Engineer: Which surface of the target does this antibody Fv cover? The target is Protein yippee-like, from Bilateria, possibly a single domain of it.

Target sequence: DYSWDYGRAPPCLMTRSKTFQAYLPSCHRTYSCIHCRAHLANHDELISKSFQGSQGRAYLFNSVVNVGCGPAEERVLLTGLHAVADIYCENCKTTLGWKYEHAFESSQKYKEGKYIIELAHMIKDNGWD

Starting binder: VH: QVQLVQSGAEVKKPGSSVKVSCKASGYTDWDFPISWVRQAPGQGLEYLGIIDPFMGPINYNEKFKGRVTITADKSTSTAYMELSSLRSEDTAVYYCARLGYYDGFPEYIMDVWGQGTMVTVSS VL: DVVMTQSPLSLPVTLGQPASISCRSSQSLLTSDGIHGLYWFQQRPGQSPRRLIYKASNRASGVPDRFSGSGSGTDFTLKISRVEAEDVGVYYCMQSFLLPWTFGQGTKLEIK

Computed backbone of the complex, before any changes:
Amino acid sequence: DYSWDYGRAPPCLMTRSKTFQAYLPSCHRTYSCIHCRAHLANHDELISKSFQGSQGRAYLFNSVVNVGCGPAEERVLLTGLHAVADIYCENCKTTLGWKYEHAFESSQKYKEGKYIIELAHMIKDNGWD
Amino acid sequence: QVQLVQSGAEVKKPGSSVKVSCKASGYTDWDFPISWVRQAPGQGLEYLGIIDPFMGPINYNEKFKGRVTITADKSTSTAYMELSSLRSEDTAVYYCARLGYYDGFPEYIMDVWGQGTMVTVSS
Amino acid sequence: DVVMTQSPLSLPVTLGQPASISCRSSQSLLTSDGIHGLYWFQQRPGQSPRRLIYKASNRASGVPDRFSGSGSGTDFTLKISRVEAEDVGVYYCMQSFLLPWTFGQGTKLEIK
């Protein structure tokens, strides 16, 4: 039932050959790791395209899958002091971006718990036409 | 090239409101934040707030205590800034400016400016 | 708020001579990536501001190489190696480090 509850997708998303821990429904627009094709995020979870990382444009997502976090560290960003954790693809360990753990400026708290994935590390996979 | 074109000059009475528009034109869909800045005659520049076309308003300068409302209409690629309860000291040129995004360095700010909108508040 | 202090506020310069404008912030503008959230703008009479320098030391596209920015931490400088007539205007520094973004008071450059 683990496969059946995931994303409410048709059975085609429920192949029994597992290459990574979580799958997103194939009928949803998905982003996948460019290196290993593990699913990373549903486009419906995209909050904003107006972010940037060291490798170019980046997207802010409300939630992600197959993503591991490193330790949170305080970093002084353009918008002030934050505690952020680098994130990586859990399947292949390539760097993806960061997670906002804490924002010290009240105006920036909308980012807390959210994930940045740089476009350079992901591809559009299923559901795009 | 992306251009920011603002609405024309306005003359307003104290206590009223003004709404200034800033239309992004060019060959790209509007997908960048816009900041608003004002300049009173003979004075320096003052930040008002930022809007993201996807998330909406990100930040307002608290100095204005809720008198500023910034909105966006993605279908027309237009940002708006409304300042309410106008006072004589709100007389200024109001500018919109693009926040430029570069190779992972979000510090590229205000690389494109609108032409400015003069708002005069007089009794 | 981060306070940005410019000096001088008025800068009369002989044509062809160098000019230097100082900008000091009330706190460091250095990010963890080694980048300074410090910008310089030029506003010619009757015009919108124009970005000259981004990230303290990088010239914006189309800005003549006689303009240079330097500095770190809390102290920054804009230099014009040889002032030309078209350089008349007001120069502003701005920090993008903390919201609300704040500008220096401006330095009015005039030809003597």

Analyst: Mostly loops. The heavy chain covers Ile47 to Gln52, along with Arg57 and the helical Tyr110, while the light chain lies around Arg75 to Gly80 and Glu105. Binder residues carry H: or L:, target residues have no prefix, and numbering is sequential along each chain. All structures and binding effects here are computed predictions, not measurements.

Engineer: Take H:Y102F/L:D33R. H:Tyr102 in CDR-H3 only grazes Gln52, and L:Asp33 in CDR-L1 has no lasting contact. What happens?

Analyst: The modelled interface improves, making this design the incumbent, the one that further edits build on. H:Phe102 rests against Ser50 and Phe51 and forms backbone hydrogen bonds with Ser50 and Gln52, while H:Gly104 adds another to Gln52. L:Arg33 sits near the similarly charged Arg75. The backbone pairing may explain the gain, but neither edit can be credited alone.

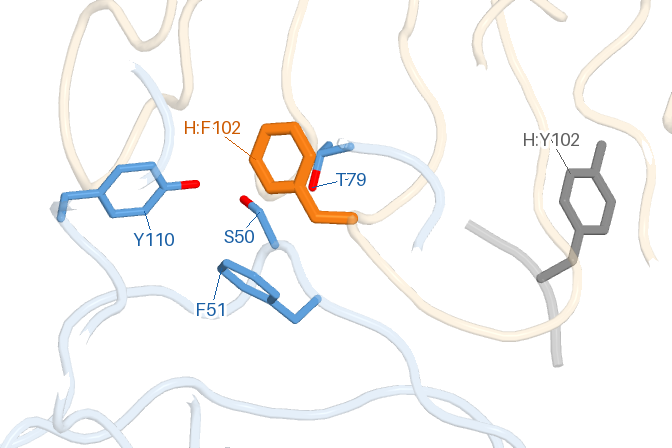
H:Y102F near Ser50 and Phe51, with the old binder laid onto the new pose, the old side chain gray, the new one orange and target residues blue. Throughout, dashed lines are the polar contacts of just the one model drawn; the text follows the consensus of the predictions, so the two can differ.

Engineer: H:Ile109 in CDR-H3 just brushes Leu78. What does H:I109F do?

Analyst: The modelled interface is about the same, so the incumbent stays. The ring finds no steady partner, and losing such a marginal contact seems to cost little.

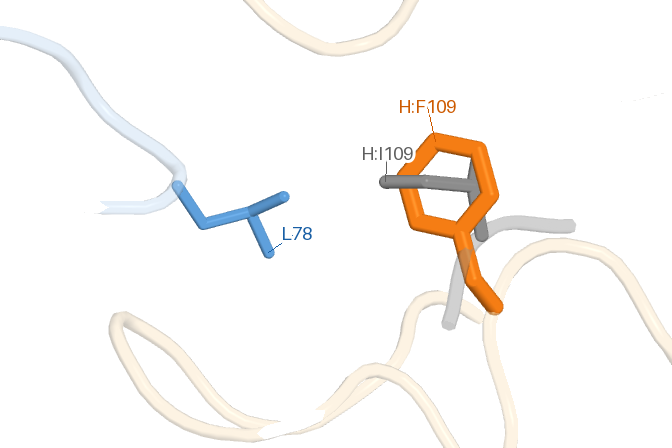
H:I109F beside the target's Leu78.

Engineer: And H:F54K/H:F105I? H:Phe54 in CDR-H2 lies against Ser48 and Lys49, and H:Phe105 in CDR-H3 against Ser54.

Analyst: The modelled interface deteriorates sharply, and the pair is dropped. The binder cannot be placed reliably, so there are no new contacts to read. A lysine beside Lys49 could replace packing with repulsion, though losing the other ring may matter too.

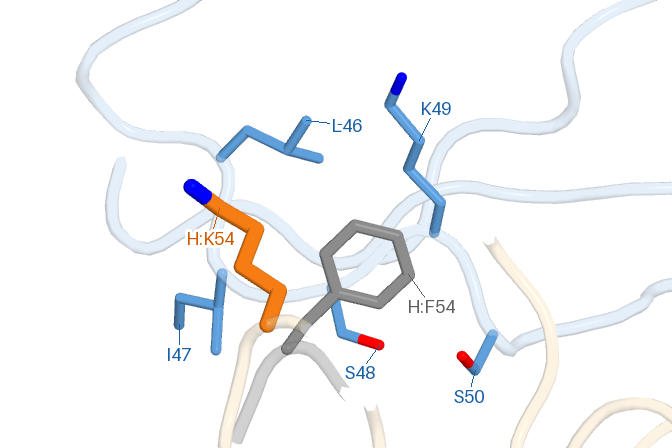
H:F54K with the target stretch from Leu46 to Ser50.

Engineer: H:Pro33 in CDR-H1 sits against Ser50. How does H:P33L fare?

Analyst: This single edit makes the modelled interface deteriorate severely, leaving no trustworthy pose. Leucine may be too bulky for the space by Ser50, or it may reshape the loop. The incumbent stands.

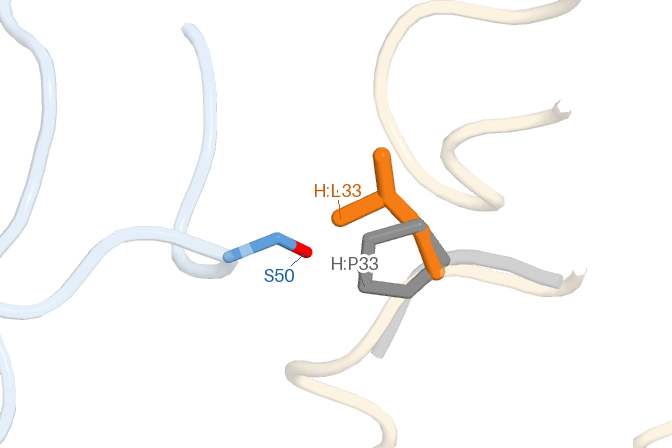
H:P33L next to the target's Ser50.

Engineer: What about H:F102V? H:Phe102 has those two backbone bonds and leans on Ser50 and Phe51.

Analyst: The modelled interface holds level, and phenylalanine stays. Valine preserves both bonds and the Phe51 contact. Elsewhere, contacts appear with Ser107, Gln108 and Leu78, while H:Gly104 loses its bond to Gln52. This suggests the backbone at H:102 matters more than the ring.

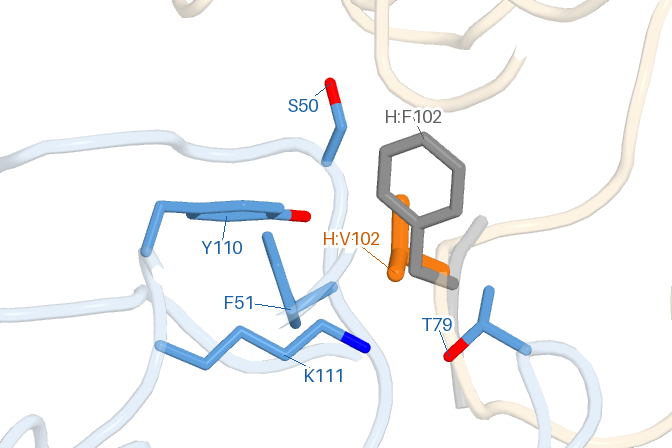
H:F102V among Ser50, Phe51, Thr79, Tyr110 and Lys111.

Engineer: In CDR-H1, H:Phe32 hardly reaches Ser50, while H:Asp52 in CDR-H2 hydrogen-bonds to Ser48 and Ser50. What comes of H:F32N/H:D52S?

Analyst: A large deterioration in the modelled interface, so neither edit is kept. No dependable pose emerges. Serine may be too short to bridge the two target serines, but removing the phenylalanine could also unsettle CDR-H1.

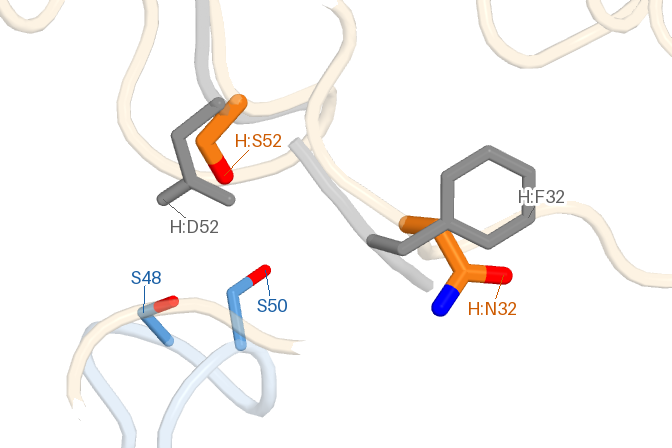
H:F32N/H:D52S by Ser48 and Ser50, with the variant laid onto the earlier design's pose.

Engineer: Suppose only that serine-bonding aspartate changes, with H:D52Q?

Analyst: The modelled interface deteriorates heavily, with the binder's placement again uncertain, so H:Asp52 remains. Here the loss belongs to one position. Glutamine can form hydrogen bonds, but it is longer and neutral, and the two serines probably favor the reach and charge of aspartate.

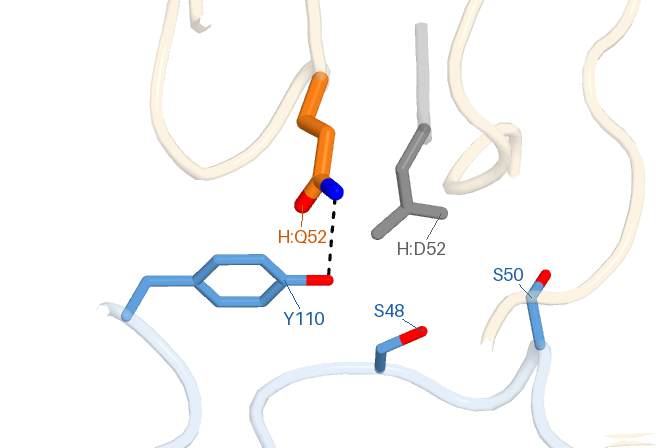
H:D52Q with Ser48, Ser50 and Tyr110.

Engineer: Further along CDR-H2, H:Ile58 rests on Tyr110. What does H:I58T give?

Analyst: An improved modelled interface and a new incumbent. Threonine still meets Tyr110 and gains a backbone hydrogen bond to Gln108. H:Asn59 now bonds to Ser107, H:Tyr101 bonds to Arg57 and L:Leu99 touches Thr79, although L:Ser32 loses its Arg75 packing and its backbone pairing with Val76. A smaller, more polar side chain may let the loop settle against this polar helical patch.

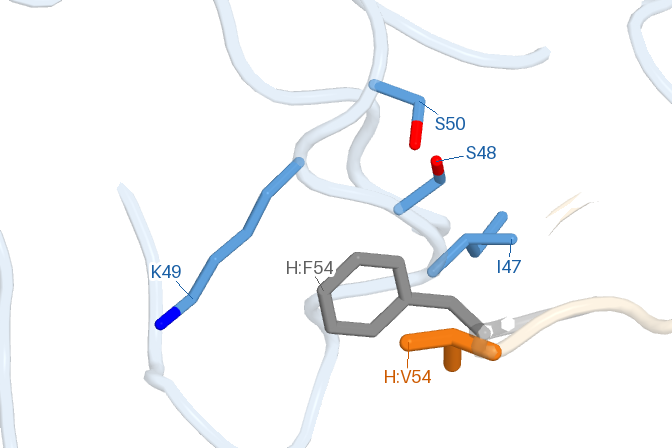
H:F54V is shown with Ile47, Ser48, Lys49 and Ser50.

Engineer: Where does H:F54V/H:P106A fit? H:Phe54 covers Ser48 and Lys49, and H:Pro106 in CDR-H3 skims Gln52.

Analyst: That design comes just before H:I58T and starts from the same incumbent. Its modelled interface deteriorates greatly, with no reliable pose, and it is dropped. Both designs lacking H:Phe54 fare badly, suggesting its broad ring is useful, but each has a second edit, and removing proline could loosen CDR-H3. H:I58T therefore goes forward with both residues intact.

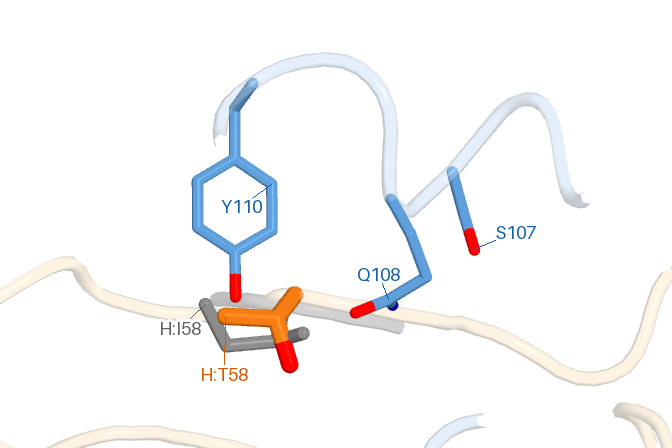
H:I58T beside Ser107, Gln108 and Tyr110.

Engineer: With threonine in place, what about H:P53S? H:Pro53 in CDR-H2 makes only glancing contact with Ser50.

Analyst: The modelled interface deteriorates, and proline stays. Serine holds no steady contact. H:Asp29 gains a salt bridge to Lys49, but H:Gly104 loses its backbone bond to Gln52. The proline probably helps by holding its neighbors H:Asp52 and H:Phe54 in position.

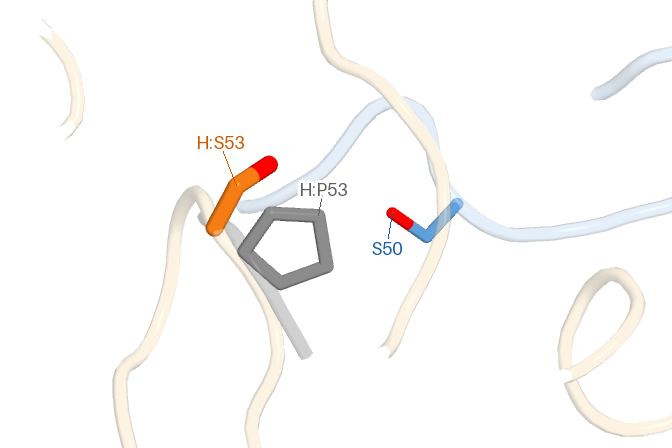
H:P53S near the target's Ser50.

Engineer: H:Asp31 in CDR-H1 has a salt bridge to Arg57 and a backbone bond to Ser50. H:Met55 in CDR-H2 touches Ile47, Ser48, Phe51 and Tyr110. How does H:D31W/H:M55F compare?

Analyst: It is set aside, because the modelled interface deteriorates. Tryptophan keeps the backbone bond and lies against Arg57, but the salt bridge goes, as does the bond from H:Tyr101 to Arg57. H:Phe55 reaches only Tyr110. Lost charge pairing, a poorly fitting ring or both could be responsible.

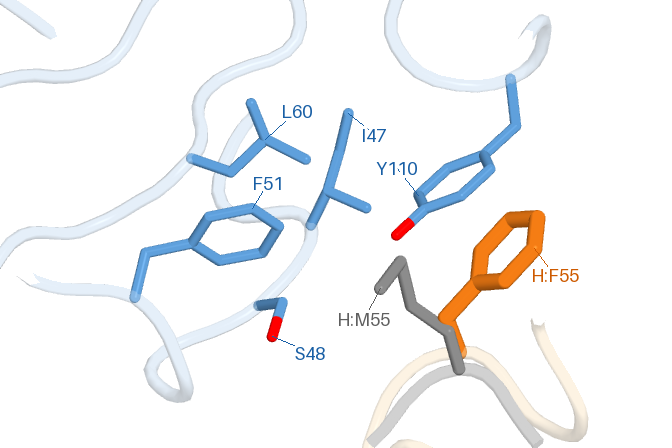
H:M55F among Ile47, Ser48, Phe51, Leu60 and Tyr110.

Engineer: H:D31I/H:F102Y changes the same partner of Arg57, along with H:Phe102, which now touches Ser50, Phe51 and Thr79. The result?

Analyst: The modelled interface deteriorates steeply, and the incumbent holds. Isoleucine keeps the Ser50 bond and touches Arg57 without pairing with its charge. Tyrosine retains the phenylalanine's contacts, backbone bonds included. However, H:Tyr101 loses its bond to Arg57, and H:Gly104 its bond to Gln52. The missing salt bridge is again a suspect, though the added hydroxyl may also be hard to accommodate.

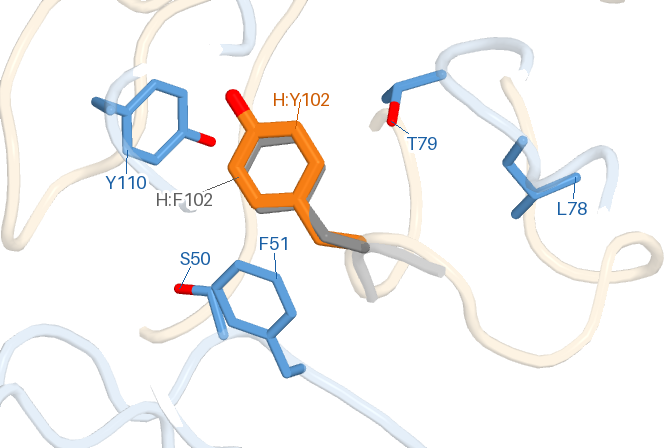
H:F102Y with Ser50, Phe51, Leu78, Thr79 and Tyr110.

Engineer: And H:F102P alone, where phenylalanine pairs with the backbone of Ser50 and Gln52?

Analyst: With proline the modelled interface deteriorates, so it is not kept. Only the Phe51 contact survives at that position, and H:Tyr101 loses its Arg57 bond. Proline lacks an amide hydrogen and restricts the backbone, which likely explains why it loses the pairing that valine preserves.

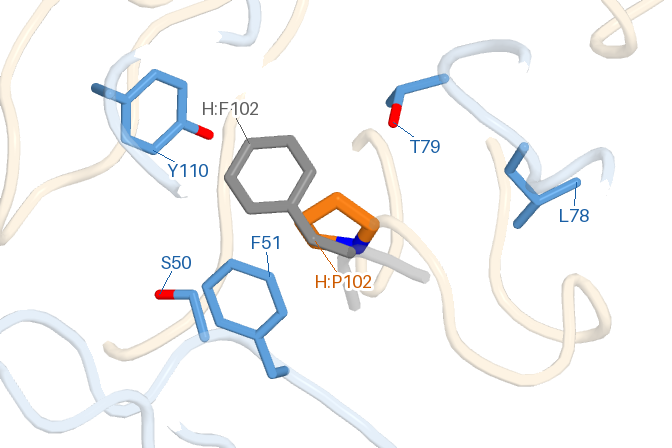
H:F102P facing Ser50, Phe51 and Thr79.

Engineer: In the incumbent, L:Arg33 forms a salt bridge with Glu73 and lies against Arg75 despite their like charges. What does L:R33K change?

Analyst: Little: the modelled interface is essentially unchanged, and arginine stays. Lysine keeps the salt bridge while shedding both the packing and the close like charge at Arg75. Those effects may cancel, so either positive residue seems to suit this strand.

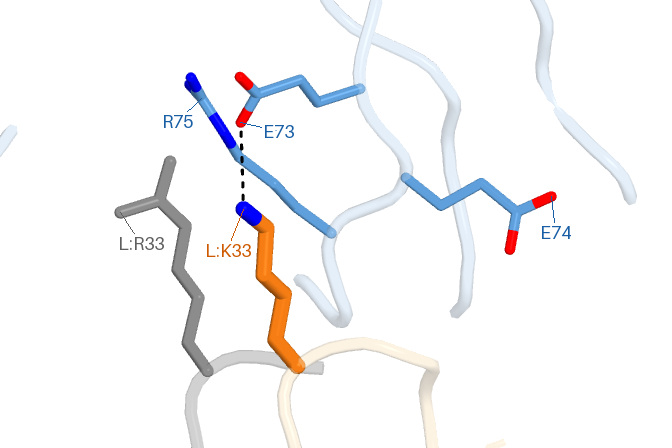
L:R33K alongside Glu73, Glu74 and Arg75.

Engineer: What about H:M55I, where methionine spans Ile47, Ser48, Phe51 and Tyr110?

Analyst: The modelled interface improves greatly, and this design becomes the incumbent. Isoleucine touches Ile47, Ser48 and Tyr110 but no longer Phe51, so the contacts alone do not explain the gain. Perhaps a compact, branched side chain fits this largely hydrophobic patch while giving up less freedom than flexible methionine.

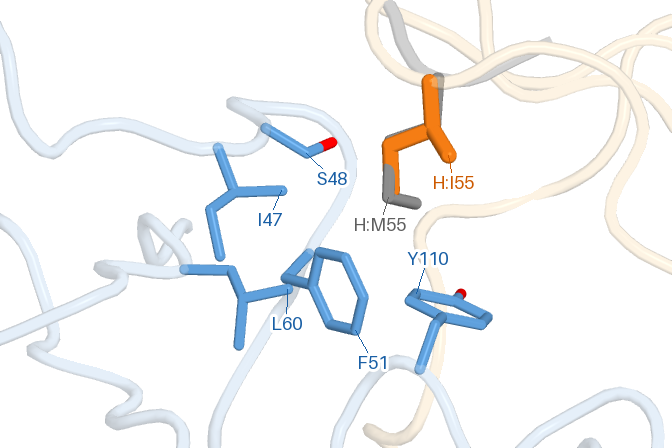
H:M55I with Ile47, Ser48, Phe51, Leu60 and Tyr110.

Engineer: H:Pro33 rests on Ser50, and H:Gly104 in CDR-H3 pairs with the backbone of Gln52. How does H:P33G/H:G104S do?

Analyst: Both edits enter the incumbent, as the modelled interface improves. H:Gly33 has no steady contact. H:Ser104 keeps the pairing, packs against Gln52 and bonds to the backbone of Gly53. H:Asp103 gains backbone bonds with Gln52 and Leu78, and L:Thr31 meets Val76. Serine may secure CDR-H3, and glycine may leave room where leucine would crowd, but their contributions cannot be separated.

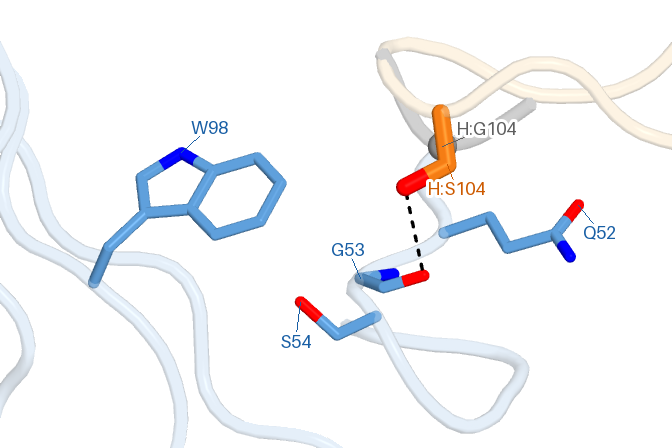
H:G104S near Gln52, Gly53, Ser54 and Trp98.

Engineer: In CDR-L3, L:Ser96 scarcely meets Leu78, while L:Leu99 lies against Thr79, Glu105 and Gln108. What follows from L:S96R/L:L99Y?

Analyst: The modelled interface deteriorates, and the pair is left out. Arginine packs against Leu78, and tyrosine keeps Thr79 and Glu105 but loses Gln108. In the heavy chain, H:Asp103 loses its backbone bonds to Gln52 and Leu78, and H:Ser104 its bond to Gly53. The larger side chains may be nudging CDR-H3 out of place.

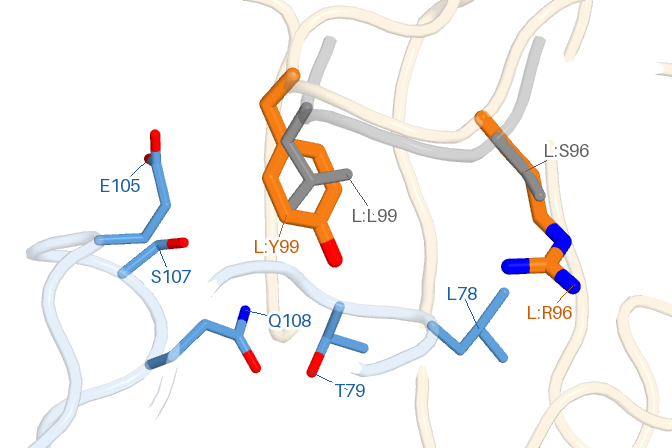
L:S96R/L:L99Y with Leu78, Thr79, Glu105, Ser107 and Gln108.

Engineer: Which design is best overall?

Analyst: The one carrying H:P33G/H:M55I/H:I58T/H:Y102F/H:G104S/L:D33R. Its modelled interface is greatly improved over the start and is predicted with confidence.

Final binder: VH: QVQLVQSGAEVKKPGSSVKVSCKASGYTDWDFGISWVRQAPGQGLEYLGIIDPFIGPTNYNEKFKGRVTITADKSTSTAYMELSSLRSEDTAVYYCARLGYFDSFPEYIMDVWGQGTMVTVSS VL: DVVMTQSPLSLPVTLGQPASISCRSSQSLLTSRGIHGLYWFQQRPGQSPRRLIYKASNRASGVPDRFSGSGSGTDFTLKISRVEAEDVGVYYCMQSFLLPWTFGQGTKLEIK

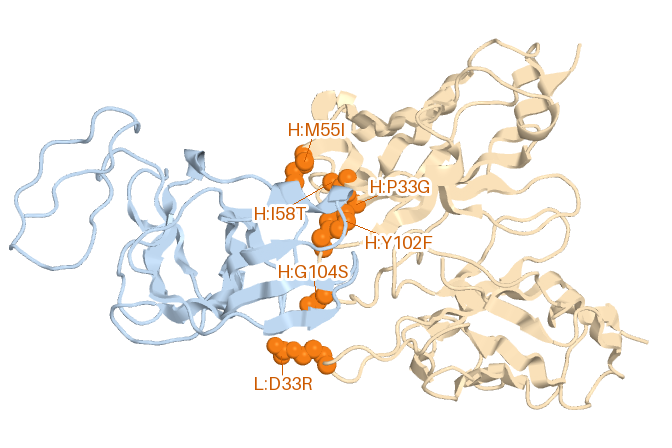
The whole final complex, with the target pale blue, the binder pale orange and side chains that differ from the start as orange spheres.

Engineer: So what does this target want from a binder?

Analyst: The predictions favor a close heavy-chain fit along Ile47 to Gly53. In CDR-H2, that means aspartate at H:52 for the two serines, isoleucine at H:55 against Ile47 and Tyr110, threonine at H:58 by the helix, and proline at H:53, probably for shape. An aromatic H:Phe54 and an acidic H:Asp31 facing Arg57 also look preferred, though that evidence comes from paired edits.

In CDR-H3, they favor backbone pairing from H:102 to H:104 with Ser50 and Gln52. Phenylalanine or valine serves at H:102, and H:Ser104 does well together with H:Gly33. In the best design H:Asp103 also bonds to Thr79 and Tyr100 and forms a salt bridge with Lys111, while hydrophobic residues from both chains cover Val76 to Leu78. Arginine or lysine at L:33 complements Glu73.

They disfavor leucine at H:33, glutamine at H:52 and proline at H:102. Less certainly, they argue against removing the charge at H:31, putting a ring at H:55 or adding bulk to CDR-L3.